Side-chain replacements in a nanobody designed against an Enterovibrio SnoaL-like protein

The target is a SnoaL-like domain-containing protein from Enterovibrio: MNTAVTEKENRSVVAAYFDALKSSDMTGLALLFDRSALWHQPGRNPFSGDKVGVGRVLAMLSRMQNATNNSYAIKRDGSLMTSGNLVSVPVHTTASSGNLSISMKGTHLFRIDGGYIMEVWLFSEDQKAEDTFWSV

The starting nanobody, numbered sequentially along its chain, is: DVQLVESGGGLVQPGGSLRLSCAASESIVSTYKMAWYRQGPGEQRELVAVIRRDGSTEYADSVKGRFTISRDNAKNMVYLLMSNLRPEDTAVYYCNRFPLEPWGQGTQVTVSS

Co-folded model of the target and the binder:
Amino acid sequence: MNTAVTEKENRSVVAAYFDALKSSDMTGLALLFDRSALWHQPGRNPFSGDKVGVGRVLAMLSRMQNATNNSYAIKRDGSLMTSGNLVSVPVHTTASSGNLSISMKGTHLFRIDGGYIMEVWLFSEDQKAEDTFWSV
Amino acid sequence: DVQLVESGGGLVQPGGSLRLSCAASESIVSTYKMAWYRQGPGEQRELVAVIRRDGSTEYADSVKGRFTISRDNAKNMVYLLMSNLRPEDTAVYYCNRFPLEPWGQGTQVTVSS
Repeated sequence: MNTAVTEKENRSVVAAYFDALKSSDMTGLALLFDRSALWHQPGRNPFSGDKVGVGRVLAMLSRMQNATNNSYAIKRDGSLMTSGNLVSVPVHTTASSGNLSISMKGTHLFRIDGGYIMEVWLFSEDQKAEDTFWSV
Repeated sequence: DVQLVESGGGLVQPGGSLRLSCAASESIVSTYKMAWYRQGPGEQRELVAVIRRDGSTEYADSVKGRFTISRDNAKNMVYLLMSNLRPEDTAVYYCNRFPLEPWGQGTQVTVSS
């Protein structure tokens, strides 16, 4: 397949990822990942670090929802941008926990191969604020 | 420009068996996650079975133990062997290069006495 067709397909995979999040379709979400996919959770907080495998990614997301009374939300905040097997997505994250709340701009970077999410990196505009929020 | 053509559907009695086939227009079955979906009358399309590029498989709980997904990489074919069929398995069955478009036309399976 040529590069342009592959890049369009990669954007579709990432769009499906956000659609699954929006609809709380955890089965569909899990199927988008390679079983050994690598998720890089940034920062220095209890959720930080590499999550190896889709099971650990879903477990982390579940713990984040529990910690925030299901208020943790990630929305696309711009176009899906591609370069080969990489898809970059501006995002806006919101969540509340007790008296604290966060509204944080950032980016998700996805590496896609054969229609599988293989690797994810997250970037925050203010990682210290994000670390403080998650440490409560 | 990938085309997927499902076949093998038909009318079968409860407890019977059918084998569905999916022909892909390009050499993609060994590289991509391939899936079977089904859609019953007035229902949403639901995932039935998945085969990953490493050959591992997963099934919906409703069909586990009765359905088997398989593939032939050389022929670029995906199969769904359905055994011990029940009336609630009645649906149009679709092959898909998960989660990508396009969808095929589907093949009708009707389980009725």

All structures and binding effects described here are predicted by computation, and none has been measured in the laboratory.

1. The replacement R52W, in CDR2, is predicted to weaken binding relative to the starting design. Binder Arg52 rests against target Arg35, bringing two positive charges close together. Tryptophan removes that repulsion, but the variant cannot be placed on the target with confidence, so contacts do not explain the loss. The rigid indole may simply fit poorly here. The starting design remains the current lead.

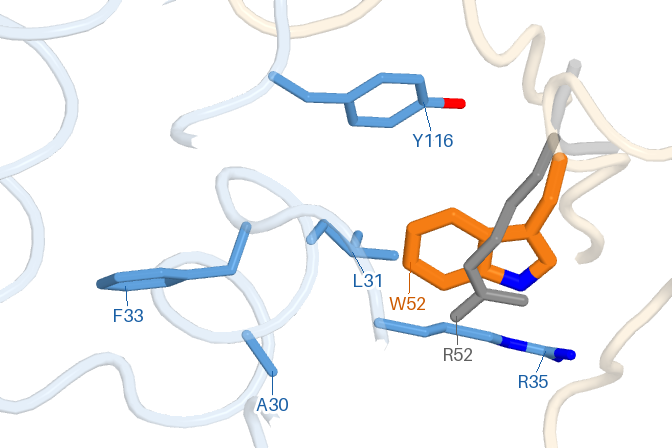
R52W near target Leu31, Phe33 and Arg35, with the old side chain in gray, the new one in orange and target residues in blue. Here and below, any dashes link polar atoms that lie close in one sampled model; only those that persist from model to model count as bonds in the text.

2. P99V, in CDR3, is expected to enhance affinity greatly. Binder Pro99 lies against the helical target residues Val13, Ala16 and Leu32, whereas valine keeps only the contact with Ala16. Elsewhere, binder Glu58 comes to rest on target Leu31. The reduced local packing does not account for the gain, although removing the proline ring may let the loop settle more comfortably. The variant becomes the current lead.

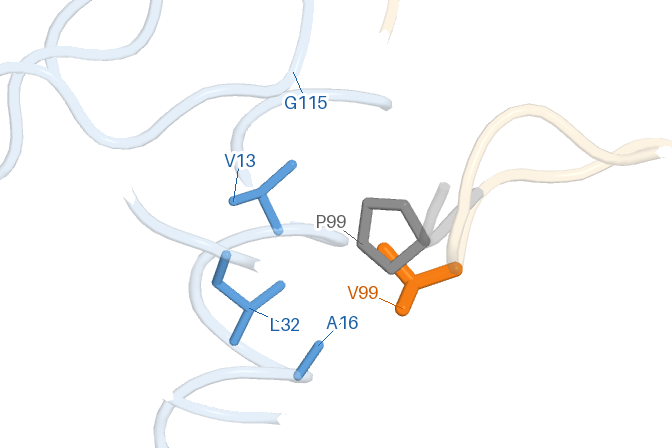
P99V with target Val13, Ala16, Leu32 and Gly115.

3. The paired replacement S56G/F98Y is computed to be favorable. In CDR2, glycine gives up the hydrogen bond from Ser56 to target Arg35. In CDR3, Tyr98 preserves the aromatic packing against target Leu31 and Leu32 and adds a hydrogen bond to the backbone of Gly28. Binder Lys33 and Arg52 also gain hydrogen bonds to the target backbone, at Gly115 and Phe33 respectively. Neither replacement is tested alone, so the benefit belongs to the pair, and both are carried forward.

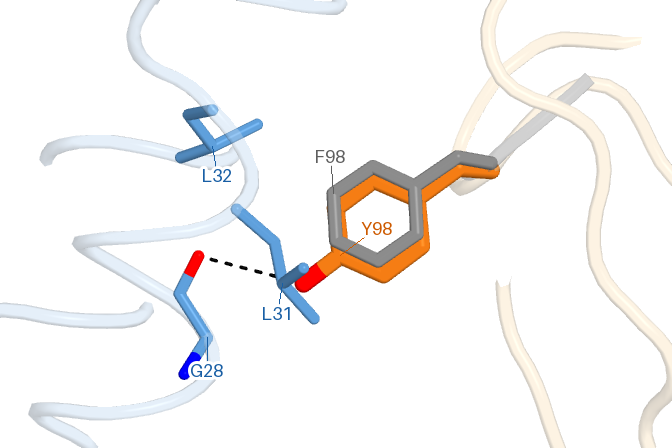
F98Y beside target Gly28, Leu31 and Leu32.

4. With Y32T in CDR1, the design is far less likely to bind, by the model. Binder Tyr32 lies across target Met1, Gly114 and Gly115 and forms a hydrogen bond to Glu9. Threonine retains only the Gly114 contact, and new packing between binder Val99 and target Leu32 does not compensate. Although threonine also has a hydroxyl, it appears too short to cover the glycine loop and reach Glu9. Tyr32 is retained.

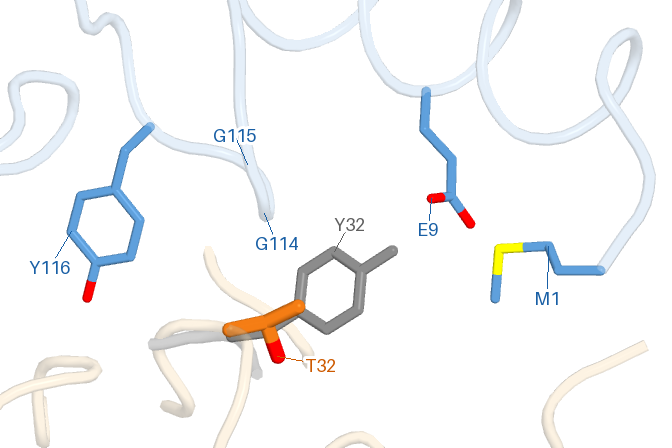
Y32T with target Met1, Glu9, Gly114 and Gly115.

5. L100Y, in CDR3, is markedly inferior by the score. In the current lead, binder Leu100 sits against target Glu9, a helical residue that also engages binder Tyr32 and Arg97. No reliable bound arrangement emerges for the tyrosine variant, so crowding by the larger ring is only a possible explanation. Leucine stays in place.

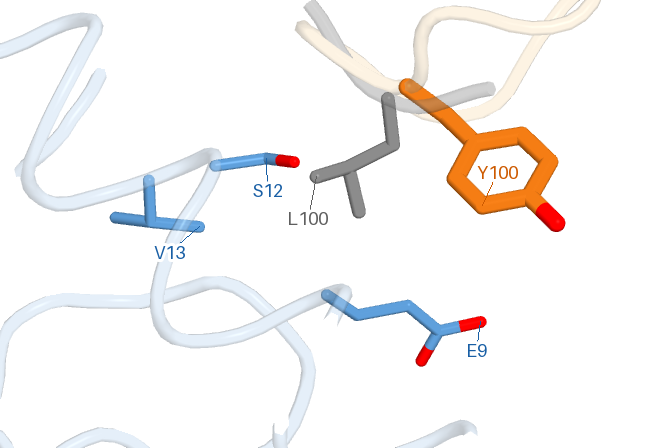
L100Y near target Glu9, Ser12 and Val13.

6. This round makes the CDR2 replacement R53Y, which is expected to reduce affinity sharply. Binder Arg53 forms salt bridges with target Asp34 and Asp113 and a hydrogen bond to the Asp113 backbone. Tyrosine keeps the packing and main-chain hydrogen bond with target Tyr116, but offers Asp34 only a hydrogen bond and loses Asp113 altogether. Binder Val99 gains contact with target Leu32. The loss suggests that this acidic patch needs a positively charged partner, and the current lead keeps Arg53.

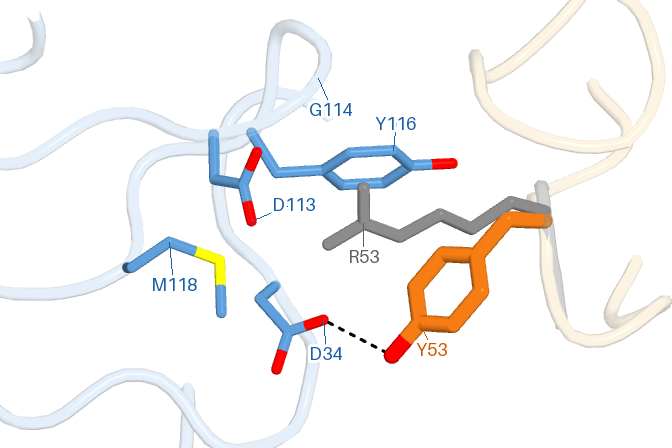
R53Y among target Asp34, Asp113, Tyr116 and Met118.

7. L100F is computed to be strongly unfavorable. Phenylalanine touches more of the target helix than leucine does, adding Ser12 and Val13 to Glu9, and binder Val99 reaches target Leu32. Meanwhile, binder Lys33 loses its hydrogen bond to the backbone of target Gly115. Taken with L100Y, the result suggests that an aromatic ring here disturbs the seating of the binder even when it adds local contact. The replacement is not adopted.

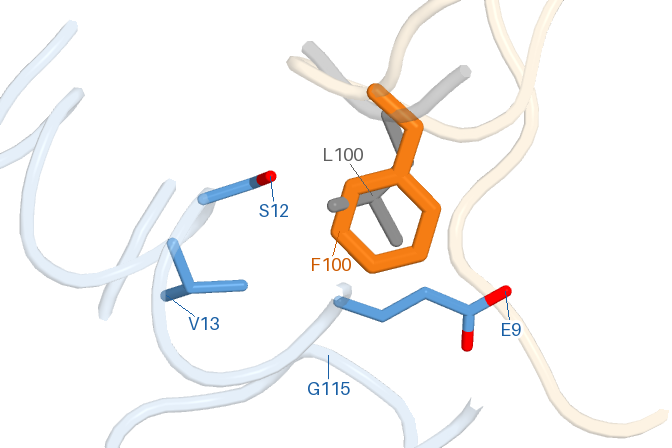
L100F with target Glu9, Ser12, Val13 and Gly115.

8. The charge reversal R52D is predicted to strengthen binding. Binder Asp52 forms a salt bridge with target Arg35, where Arg52 places a like charge. The arginine's packing on Arg35 and its hydrogen bond to the backbone of target Phe33 disappear, as does the bond from binder Lys33 to target Gly115, while binder Val99 gains packing on target Leu32. Since neutral tryptophan does not help at this position, the benefit probably comes from a small, complementary acid and not merely from removing the positive charge. Asp52 joins the current lead.

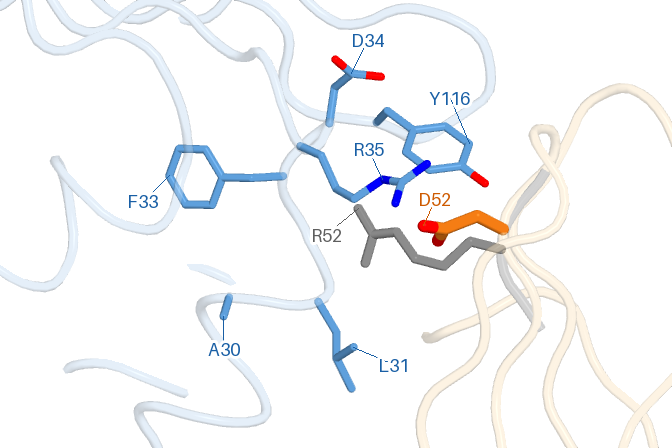
R52D near target Phe33, Asp34, Arg35 and Tyr116.

9. A large drop in affinity is expected for Y32I. The variant yields no trustworthy complex from which to read new contacts. Isoleucine is hydrophobic, but it has neither the flat ring that binder Tyr32 lays over target Gly114 and Gly115 nor a hydroxyl for Glu9. Hydrophobicity alone therefore seems insufficient here, and the current lead is unchanged.

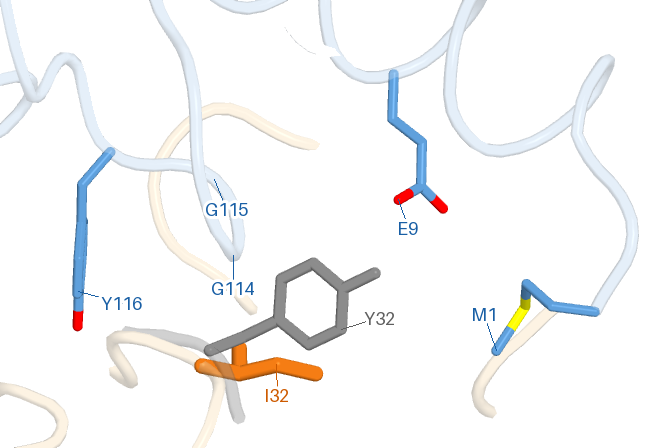
Y32I beside target Met1, Glu9, Gly114 and Gly115.

10. K33H, in CDR1, is predicted to weaken binding severely. Binder Lys33 packs against target Leu31 and Tyr116, donates a hydrogen bond to the Leu31 backbone, and bonds to Tyr116 through its own main chain. The histidine variant's placement is too uncertain to interpret. A short, rigid imidazole plausibly cannot reproduce the way lysine runs along nonpolar surface and ends in a hydrogen-bond donor. Lys33 is kept.

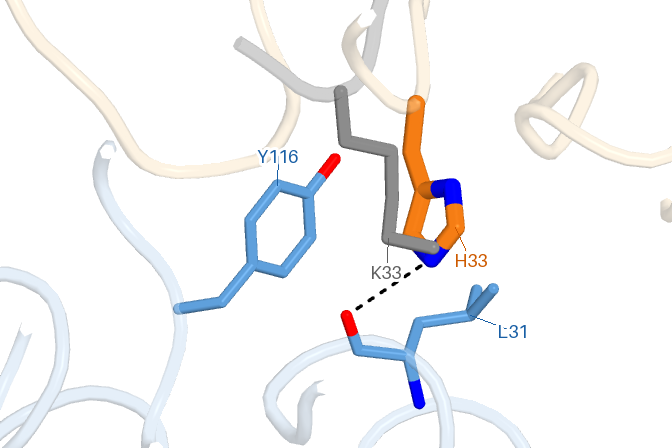
K33H with target Leu31 and Tyr116.

11. D54E, in CDR2, leaves predicted binding essentially unchanged. Binder Asp54 forms a salt bridge with target Arg35, whereas the longer glutamate loses that pairing and approaches the like charge of target Asp34. Binder Asp52 gains packing on target Tyr116, and binder Lys33 loses its packing on target Leu31. These contacts would suggest a penalty, so they do not readily explain the neutral outcome, though Asp52 may be partner enough for Arg35. The current lead retains Asp54.

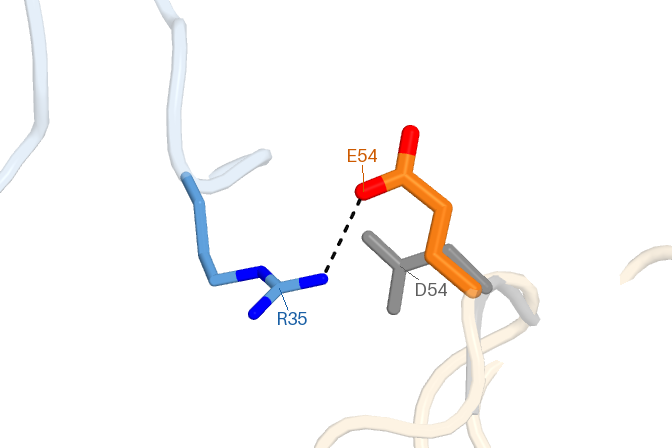
D54E next to target Arg35.

12. The CDR1 pair I28L/Y32V makes the nanobody much less likely to bind, by the model. Binder Ile28 only grazes target Met1, while Tyr32 engages Met1, Glu9 and the glycine loop. The model finds no dependable binding geometry for the variant. Loss of the tyrosine is the likelier cause, given Y32T and Y32I, but the effect of I28L cannot be separated. Neither replacement is carried forward.

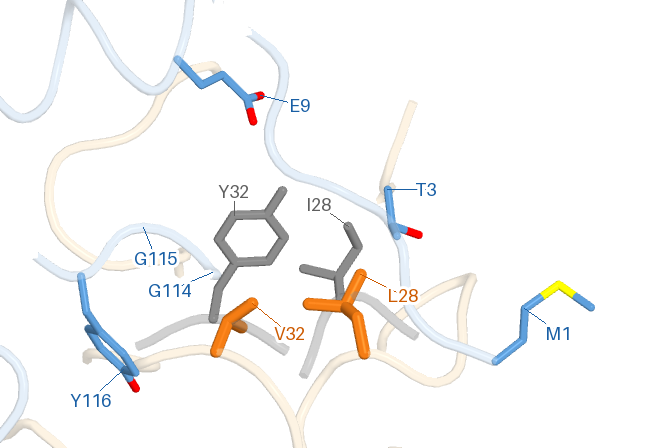
I28L/Y32V with target Met1, Thr3, Glu9, Gly114 and Gly115.

13. By the score, E58L in CDR2 is inferior to the current lead. Both glutamate and leucine lean on target Leu31, and no other contact changes, so the contacts leave the result unexplained. Pairing two leucines might seem attractive, but this binder position may be exposed enough to favor a charged, well-solvated side chain. Glu58 remains.

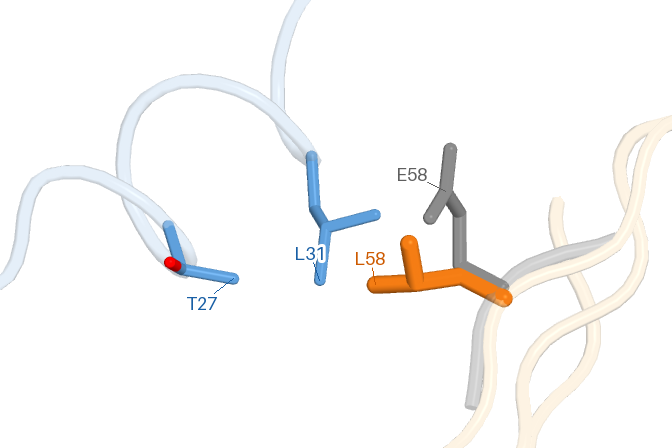
E58L near target Thr27 and Leu31.

14. E58D is computed to be about neutral. The shorter aspartate keeps the negative charge but scarcely reaches target Leu31. Leucine preserves the packing and fares worse, whereas aspartate largely gives it up at no evident cost, which implies that acidic or polar character matters more at binder position 58 than the contact does. With no clear gain, the current lead keeps glutamate.

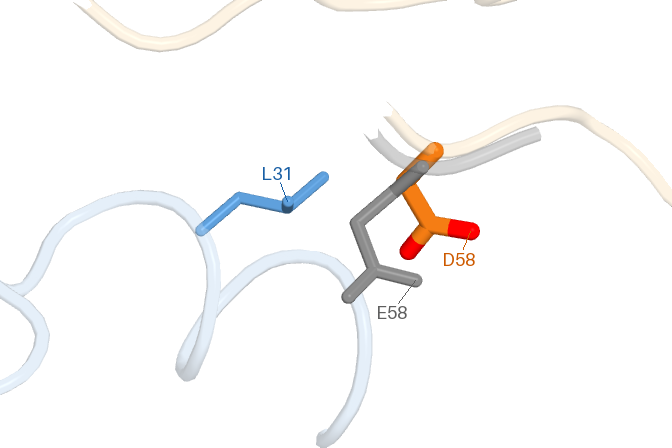
E58D beside target Leu31.

15. V50D, in CDR2, is expected to reduce affinity substantially. Binder Val50 makes a nonpolar contact with target Leu31, which also supports binder Lys33 and Tyr98. The aspartate variant has no convincingly modelled complex. A reasonable inference is that a carboxylate against this leucine would shed water without finding a compensating partner. Val50 is retained.

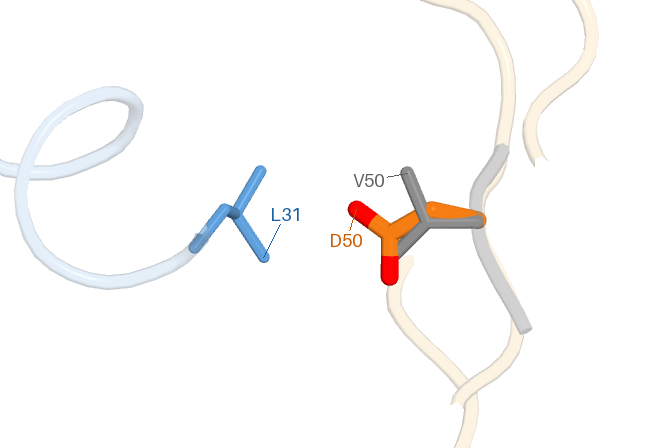
V50D near target Leu31, with the variant superimposed on the earlier design's pose.

16. L100F, now made in the current lead that carries Asp52, is again predicted to weaken binding, though less severely than in round 7. Where binder Leu100 touches only target Glu9, phenylalanine contacts Glu9, Val13 and Gly115. The wider contact does not explain the loss, but a penalty in both backgrounds supports the idea that this site accommodates leucine better than an aromatic ring. Leu100 stays.

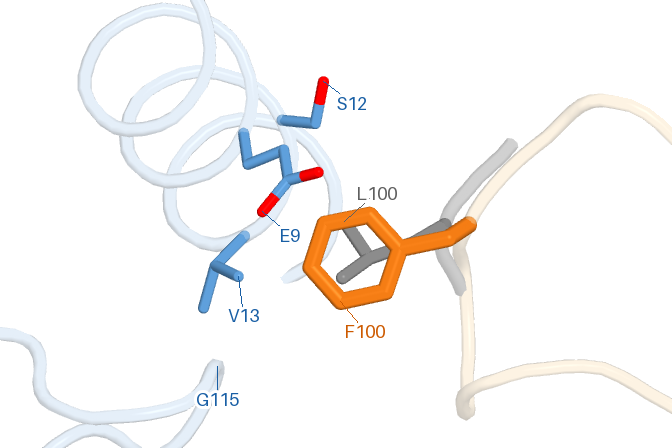
L100F alongside target Glu9, Ser12, Val13 and Gly115.

The best design overall is the one reached in round 8, carrying R52D/S56G/F98Y/P99V. It is far superior to the starting nanobody by the score, and its interface is predicted with confidence. Its sequence is: DVQLVESGGGLVQPGGSLRLSCAASESIVSTYKMAWYRQGPGEQRELVAVIDRDGGTEYADSVKGRFTISRDNAKNMVYLLMSNLRPEDTAVYYCNRYVLEPWGQGTQVTVSS

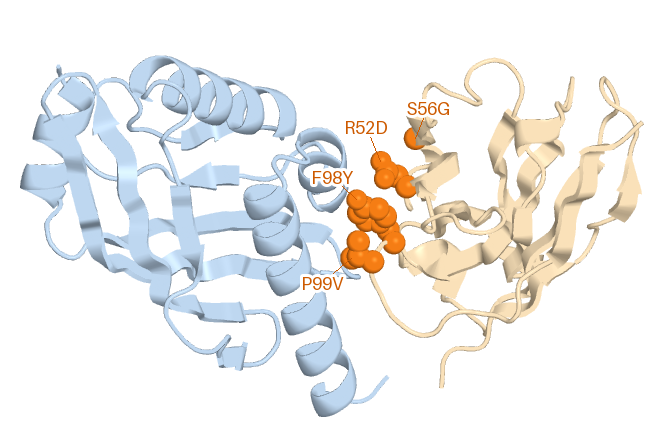
The whole final complex, with the target in pale blue, the binder in pale orange and the side chains that differ from the start as orange spheres.

The predictions favor a binder that matches the target's local charges. In CDR2, this means a small acid at position 52 facing target Arg35, and arginine at position 53 to pair with target Asp113 and lie against Tyr116. Binder positions 54 and 58 accept either aspartate or glutamate. In CDR3, Arg97 forms a salt bridge with target Glu9, although no replacement tests its importance. In CDR1, the model prefers tyrosine at position 32, spanning the target's glycine loop and Glu9, and lysine at position 33, linking target Leu31 and Tyr116.

Against the target's helices, the predictions favor aliphatic side chains of modest size: binder Val50 on target Leu31, Val99 on Ala16 and Leu32, and Leu100 beside Glu9. Valine in place of proline at position 99 gives the largest predicted gain, and Tyr98, which covers target Leu31 and Leu32, is favored in combination with Gly56. The changes to avoid, by the model, are smaller branched residues at binder position 32, histidine at 33, an acid at 50, tryptophan at 52, tyrosine at 53, leucine at 58 and aromatic rings at 100.